Researcher: The target is a DUF2314 domain-containing protein from Alphaproteobacteria.

Target sequence: MREPSLELDGWCLDDAEQRQARAPDTFVIPSKKLRTKLSRGGLAQLLFLITVEDGEAPECERMWVVVRRRFPGGYLGVLDNDPTCIEKNHELWSGSEIPFEARHVIDVKPASRASLAIAGRKPRRPWAPALELGDGDDL

Starting minibinder: MEVNDRELLRAALQALPPEDLAEAMRGPEFSQNVKRGGELYKIEVPGKRASSIDEMVDGRMAVLILLS

In silico complex, binder last:
């Protein structure tokens, strides 16, 4: 599964494990066990790096995604809100499908009735064709 | 479990890197897990703009939750 990149997509994810390693007392993330056991309807908070102007540093924003599918080595989630910079970057908005790994997760929340409903919907902007994703559930 | 120690909350906010503290004050929801004194806490800011740490603490605009 292809990773998002600033060059191709106008956004990507920061590495939460590296952020914790650089600031272990002030940037703590859940254990690897908790970050690898997410299932459909679970929520993961991610660090988005979003291009807002050419030639400038990307803007960092923390957003929640709802897990839709789990695969060996990663997840597909769906963005639960619009970014605050949506006017400046139209590539990333509510309903965008987000590929991520445990290393990107800064926090987790359990599934709810609402998040399970969101996980069951077809994403407005799918990330990749099903054949590239392997055996995960796609709904 | 919410912690009722205002000085511990103030100290936890003061320890944040400047860019994270600025994010916490900007107004959108913010949360960050931190270690302090051997304990794990979550700082939660439910999305109200603040101009100082004292405002956040005295105005009840942030909470500290013991996780460990």
């Amino acid at each position: 599964m292809r990773e998002p990149s600033l060059e191709l997509d106008g956004w990507c994810l920061d590495d939460a494990e590296q952020r914790q390693a650089r600031a272990p007392d002030t940037f703590v993330i859940p254990s690897k066990k908790l970050r690898t056991k997410l299932s459909r309807g679970g929520l993961a908070q991610l660090l988005f790096l979003i291009t807002v102007e050419d030639g400038e540093a990307p803007e960092c924003e923390r957003m929640w995604v709802v897990v839709r599918r789990r695969f060996p080595g990663g997840y597909l989630g769906v963005l639960d809100n619009d970014p605050t910079c949506i006017e400046k970057n139209h590539e990333l908005w509510s309903g965008s499908e987000i590929p991520f790994e445990a290393r990107h997760v800064i926090d987790v929340k359990p599934a709810s009735r609402a998040s399970l409903a969101i996980a069951g919907r077809k994403p407005r902007r799918p990330w990749a064709p099903a054949l590239e994703l392997g055996d995960g559930d796609d709904l | 479990m919410e912690v009722n120690d205002r000085e511990l909350l103030r100290a936890a906010l003061q320890a944040l890197p400047p860019e994270d503290l600025a994010e916490a004050m900007r107004g959108p929801e913010f949360s960050q897990n931190v270690k302090r004194g051997g304990e794990l806490y979550k700082i939660e800011v439910p999305g109200k703009r603040a101009s100082s740490i004292d405002e956040m603490v005295d105005g009840r605009m942030a909470v500290l939750i013991l996780l460990s």

All structures and binding outcomes here are predictions, untested by experiment.

In the first round, does glutamate in place of the binder's Phe30, a strand residue resting against target Arg62, help or hurt?

Modeller: It hurts predicted binding badly, and no reliable bound arrangement emerges. The aromatic face probably gives that arginine packing that an opposite charge cannot replace.

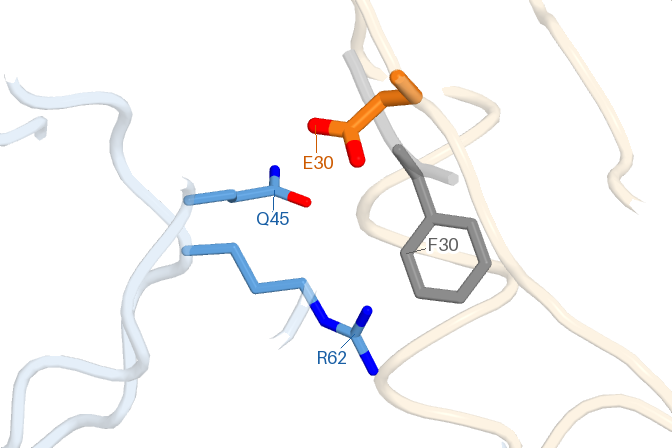
Glutamate (orange) in place of binder Phe30 (gray), with target Gln45 and Arg62 (blue). Only one of the repeated predictions is pictured each time, with dashes for its possible hydrogen bonds; the discussion ignores those that don't recur across predictions.

Researcher: Take isoleucine in place of Val34, which touches target Thr26, and glutamate in place of Pro46, which has no lasting target contact. Do these strand swaps cost any binding?

Modeller: No, predicted binding improves, making this the best design so far. Ile34 still meets target Thr26, and Glu46 gains no partner. Fuller packing or a more regular strand could be responsible, but the swaps' effects can't be separated.

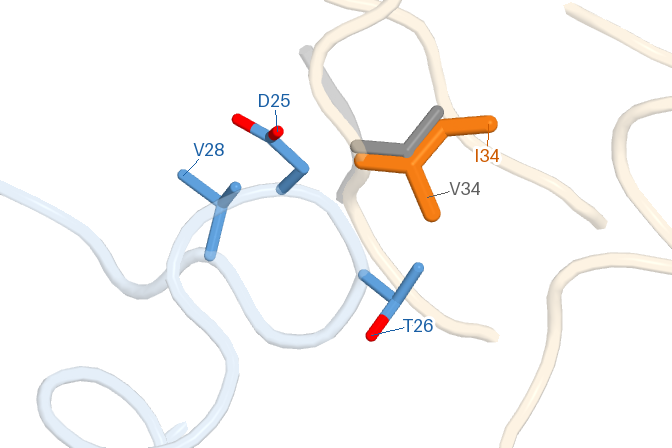
Isoleucine in place of Val34, with target Asp25, Thr26 and Val28.

Researcher: Keeping both, would glutamate in place of Asn33 help or hurt? That strand residue touches target Val28 and pairs with its backbone.

Modeller: Hurt, severely, in the prediction. The binder has no convincing placement, perhaps because target Asp107 repels the new charge.

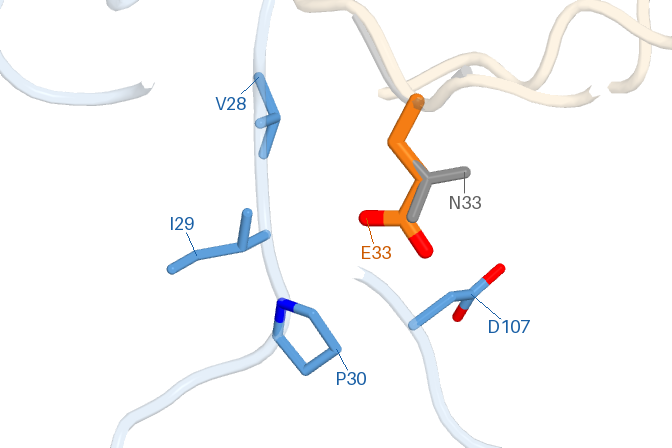
Glutamate in place of Asn33, overlaid on the earlier pose, with target Val28, Ile29, Pro30 and Asp107.

Researcher: Judge valine in place of Leu40, which reaches target Val28 from the second strand: does binding drop?

Modeller: Yes, computed binding drops. Both Val40 and the binder's Lys35 lose their packing against that residue. Valine is probably too short.

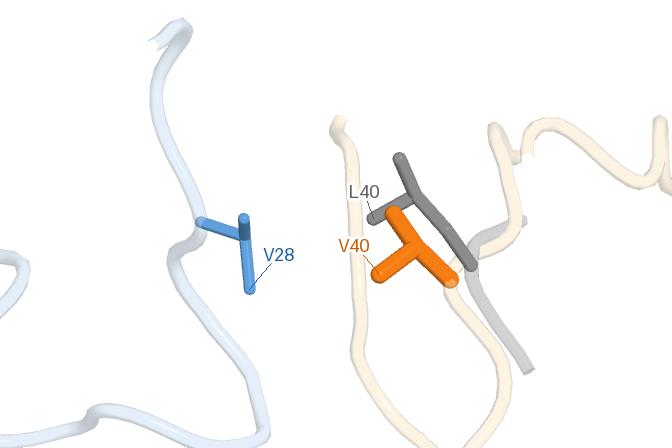
Valine in place of Leu40, with target Val28.

Researcher: How would glutamate in place of Pro17, a loop residue grazing target Thr26, change engagement?

Modeller: It strengthens predicted engagement and joins the best design so far. Glu17 lies against target Ala23, and its charge may suit the nearby target Arg19.

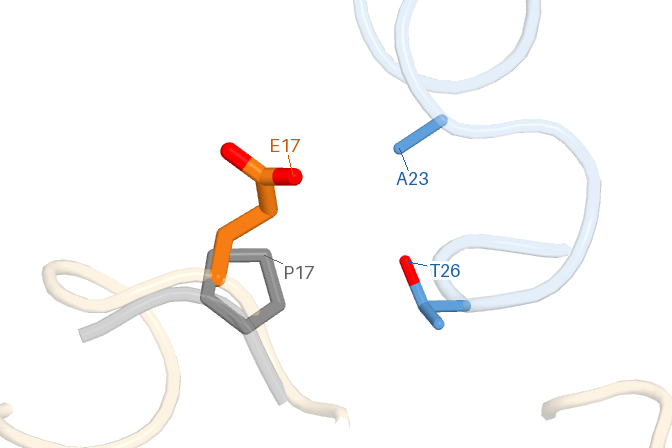
Glutamate in place of Pro17, with target Ala23 and Thr26.

Researcher: Does arginine in place of Asn33, the backbone partner of target Val28, help or hurt?

Modeller: Neither, as modelled, so Asn33 stays. Arginine keeps the old contacts, reaches target Pro30 and forms a salt bridge with target Asp107. Binder Lys35 slips off target Val28, possibly offsetting those gains.

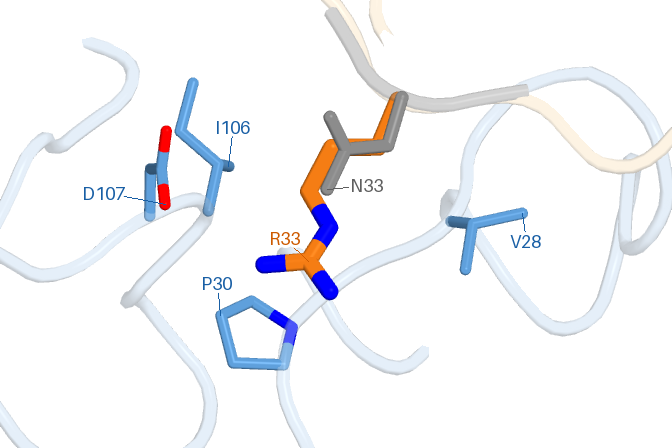
Arginine in place of Asn33, with target Val28, Pro30, Ile106 and Asp107.

Researcher: In the first strand, Ser31 hydrogen-bonds through its backbone to target Arg62, while Lys35 pairs with target Asp25 and touches target Val28. Do threonine in place of Ser31 and methionine in place of Lys35 cost anything?

Modeller: Yes, some predicted binding is lost. Both backbone bonds survive, but Met35 misses target Val28. That contact also vanishes in the previous round without net harm, so it may not be the cause; either swap could be responsible.

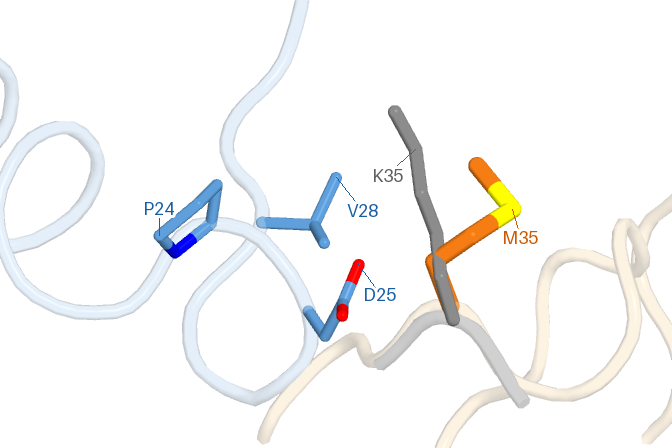
Methionine in place of Lys35, with target Pro24, Asp25 and Val28.

Researcher: In the binder's helices, Ala15 skims target Thr26, while Glu23 touches target Glu61 and holds target Arg62 by charge, packing and a hydrogen bond. Would arginine in place of Ala15 with aspartate in place of Glu23 help or hurt?

Modeller: Neither, really, by prediction, so the pair is dropped. The shorter Asp23 retains only the salt bridge. Arg15 settles against target Thr26, and other binder residues gain contacts with target Arg19, Phe27 and Val28. Gains and losses may cancel.

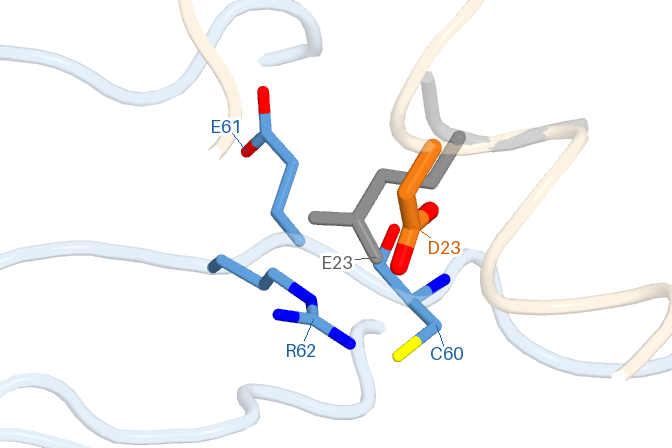
Aspartate in place of Glu23, with target Cys60, Glu61 and Arg62.

Researcher: Judge tryptophan in place of Ser31, whose backbone bonds to target Arg62: does binding drop?

Modeller: Yes, predicted binding drops sharply, with no dependable docking. The bulky ring probably lacks room where this strand meets the target.

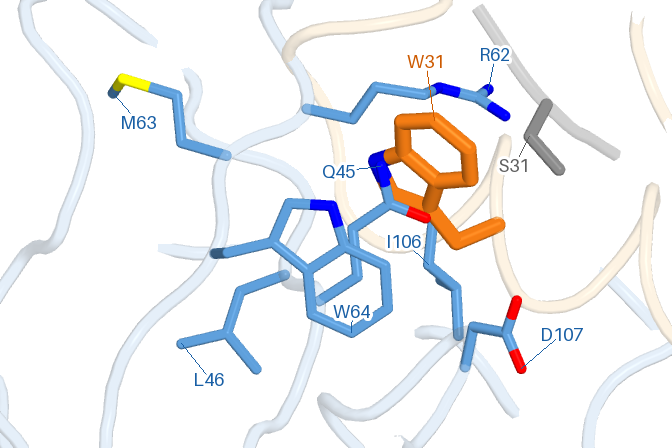
Tryptophan in place of Ser31, overlaid on the earlier pose, with target residues including Gln45, Arg62 and Trp64.

Researcher: Helix residue Glu19 forms a salt bridge with target Arg19. Strand residue Gln32 touches target Phe27 and hydrogen-bonds to target Arg62 and the backbone of target Thr26. How would tryptophan in place of Glu19 and methionine in place of Gln32 change engagement?

Modeller: They greatly weaken modelled engagement, leaving the binder's placement uncertain. Losing both polar side chains is a plausible cause, though each one's share is unknown.

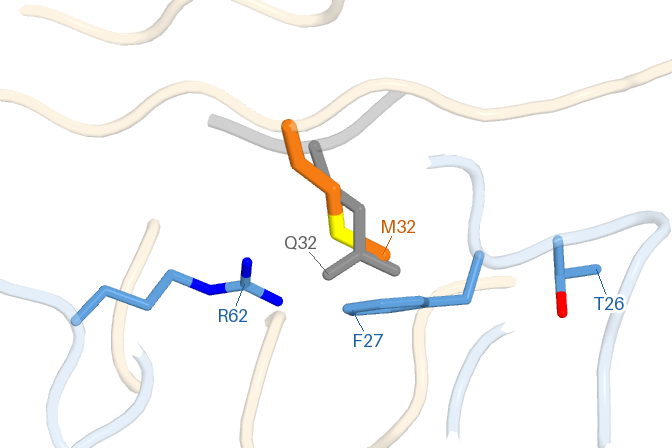
Methionine in place of Gln32, with target Thr26, Phe27 and Arg62.

Researcher: Does leucine in place of Asn33, alongside target Val28, help or hurt?

Modeller: It hurts heavily, and no trustworthy complex is predicted. Asparagine and arginine side chains can donate hydrogen bonds, whereas leucine and glutamate cannot, which may matter here.

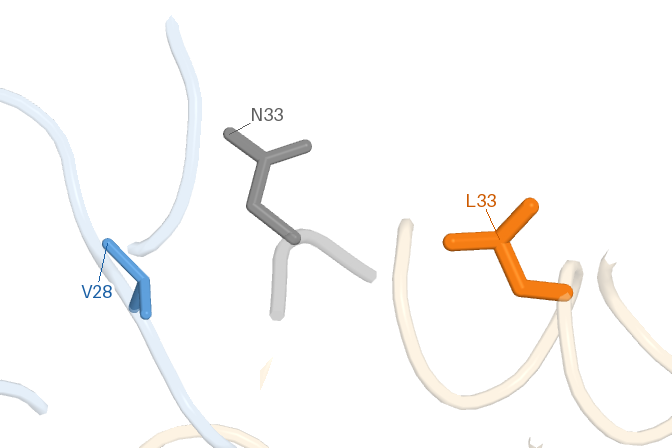
Leucine in place of Asn33, overlaid on the earlier pose, with target Val28.

Researcher: Does glutamate in place of Gln32, which contacts target Thr26, Phe27 and Arg62, cost us anything?

Modeller: Yes, much of the expected binding is lost. Glu32 still touches target Phe27 and forms a salt bridge with target Arg62, but the bond to the target's backbone disappears. Glutamine's amide can donate to a backbone carbonyl, which seems worth more than the added charge.

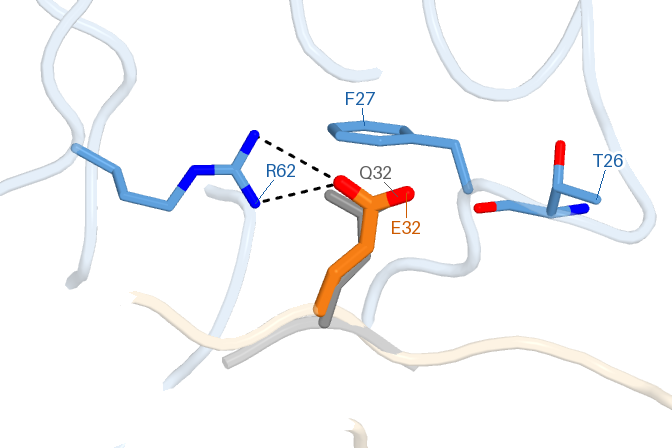
Glutamate in place of Gln32, with target Thr26, Phe27 and Arg62.

Researcher: Would glutamate in place of Gln14, a first-helix residue with no persistent target contact, help or hurt?

Modeller: Help, according to the prediction, so it enters the best design so far. Glu14 also stays off the target, while binder Asp20 gains contact with target Phe27. The benefit is presumably indirect.

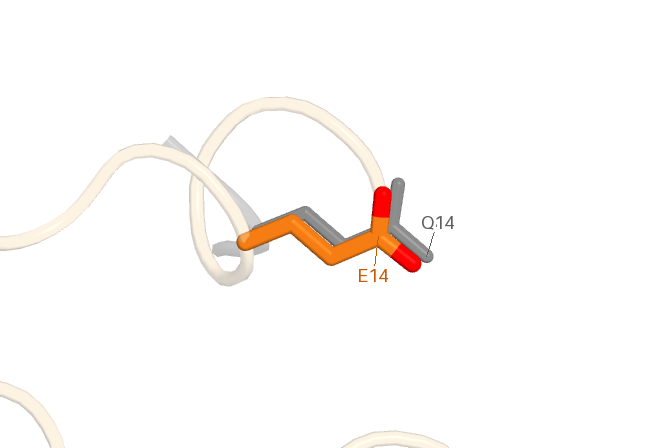
Glutamate in place of Gln14, with no target residue close enough to show.

Researcher: Judge histidine in place of Asn33, opposite target Val28: does binding drop?

Modeller: No, computed binding holds steady, and Asn33 stays. Histidine, another possible hydrogen-bond donor, preserves the local contacts, although binder Pro28 leaves target Thr84.

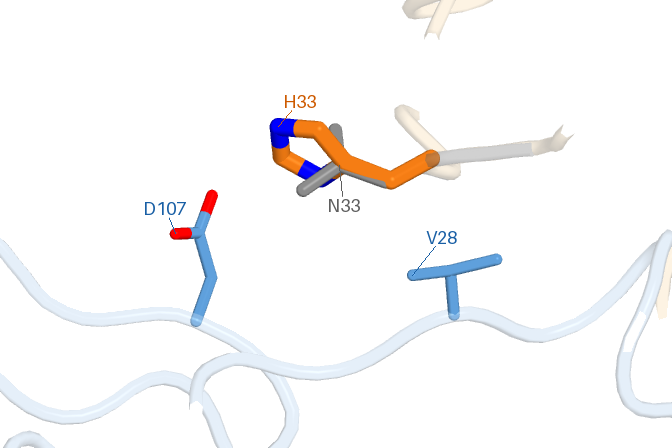
Histidine in place of Asn33, with target Val28 and Asp107.

Researcher: How would histidine in place of Leu16, a loop residue just brushing target Thr26, change engagement?

Modeller: It weakens predicted engagement. His16 sits more fully against that threonine, but binder Glu17 and Glu19 lose their salt bridges to target Arg19, and Glu17 leaves target Ala23. The loop may shift at their expense.

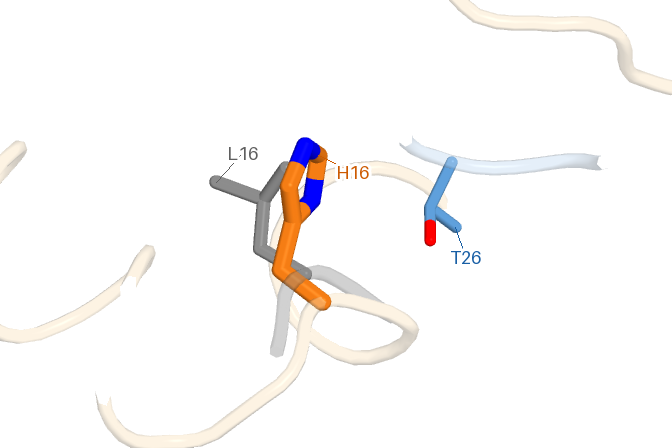
Histidine in place of Leu16, with target Thr26.

Researcher: Phe30 leans on target Arg62, and Ile34 on target Thr26. Does isoleucine in place of Phe30 with threonine in place of Ile34 help or hurt?

Modeller: The pair hurts modelled binding badly. Both contacts persist, and binder Thr34 and Gln32 add hydrogen bonds to the target's backbone at Asp25 and Thr26, while binder Pro28 loses target Thr84. A need for the aromatic ring would fit the first round, but threonine may contribute too.

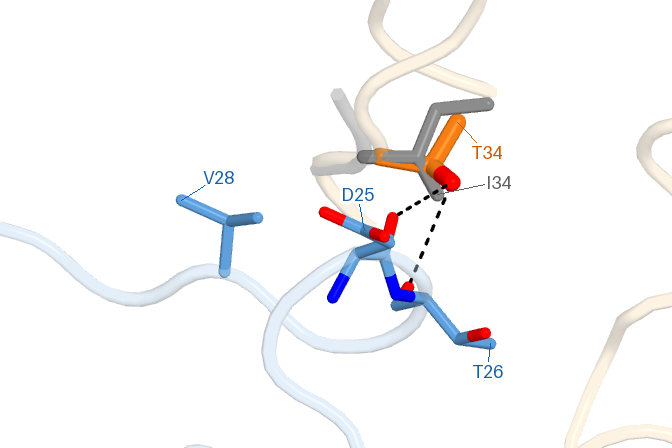
Threonine in place of Ile34, with target Asp25, Thr26 and Val28.

Researcher: Does tyrosine in place of Asn33, paired with target Val28, cost anything?

Modeller: No cost; predicted binding holds, and Asn33 stays. Tyrosine keeps the pairing and hydrogen-bonds to target Asp107, consistent with a preference for donors. Binder Arg26 gains packing against target Glu59, while binder Pro28 loses target Thr84.

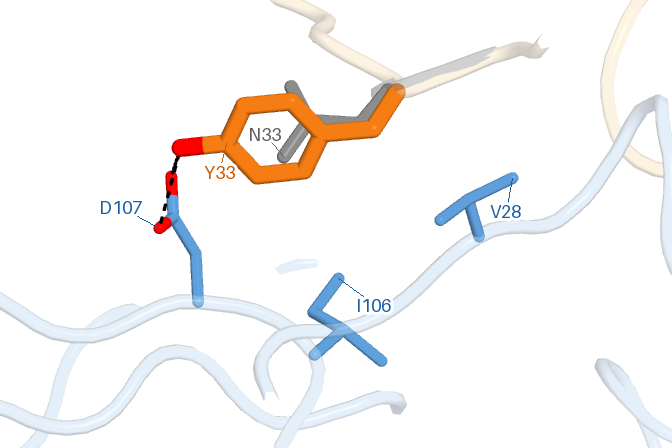
Tyrosine in place of Asn33, with target Val28, Ile106 and Asp107.

Researcher: Judge lysine in place of Val63, a third-strand residue with no regular target contact: does binding drop?

Modeller: Yes, it is predicted to drop. Lys63 finds no partner either, and binder Asp20 loses target Phe27. The contacts explain little; the charge may disturb the binder's fold.

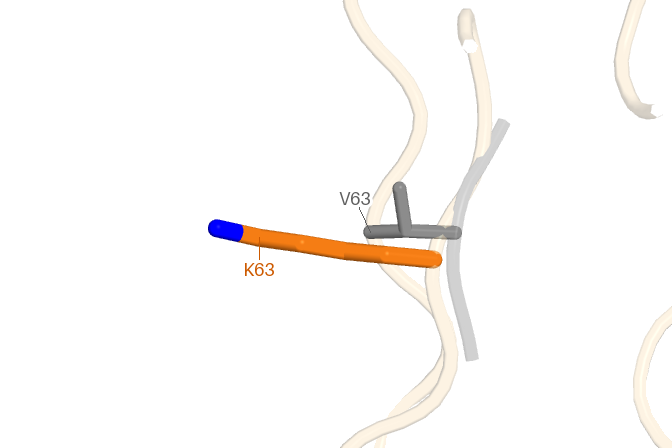
Lysine in place of Val63, with no target residue close enough to show.

Researcher: Which design is best overall?

Modeller: The one carrying Glu14, Glu17, Ile34 and Glu46. It is predicted to bind far better than the start, with a confidently modelled interface.

Its sequence: MEVNDRELLRAALEALEPEDLAEAMRGPEFSQNIKRGGELYKIEVEGKRASSIDEMVDGRMAVLILLS

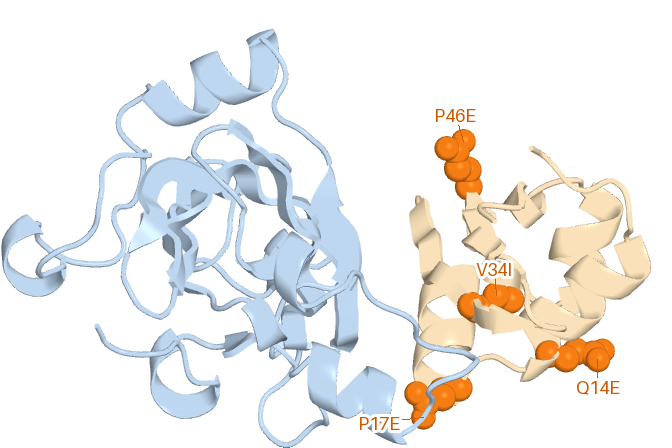
The final complex, with the target pale blue, the binder pale orange and the changed side chains as orange spheres.

Researcher: What does this target want from a binder?

Modeller: The predictions favor a strand whose backbone pairs with target Val28 and Asp25 through binder positions 33 and 35. Along it, they prefer aromatic Phe30 against target Arg62, small Ser31, the amide of Gln32 beside target Phe27, and hydrophobic Ile34 against target Thr26. Position 33 accepts asparagine, arginine, histidine or tyrosine. From the next strand, Leu40 reaches target Val28 and Lys42 pairs with target Asp107.

They also favor acids at binder positions 17, 19, 20 and 23, facing target Arg19 and Arg62, with binder Arg26 opposite target Glu59.

They disfavor glutamate at binder positions 30, 32 or 33, great bulk at 31, leucine at 33, a shorter side chain at 40, histidine at 16 and lysine at 63. An extra salt bridge or hydrogen bond does not by itself ensure better predicted binding.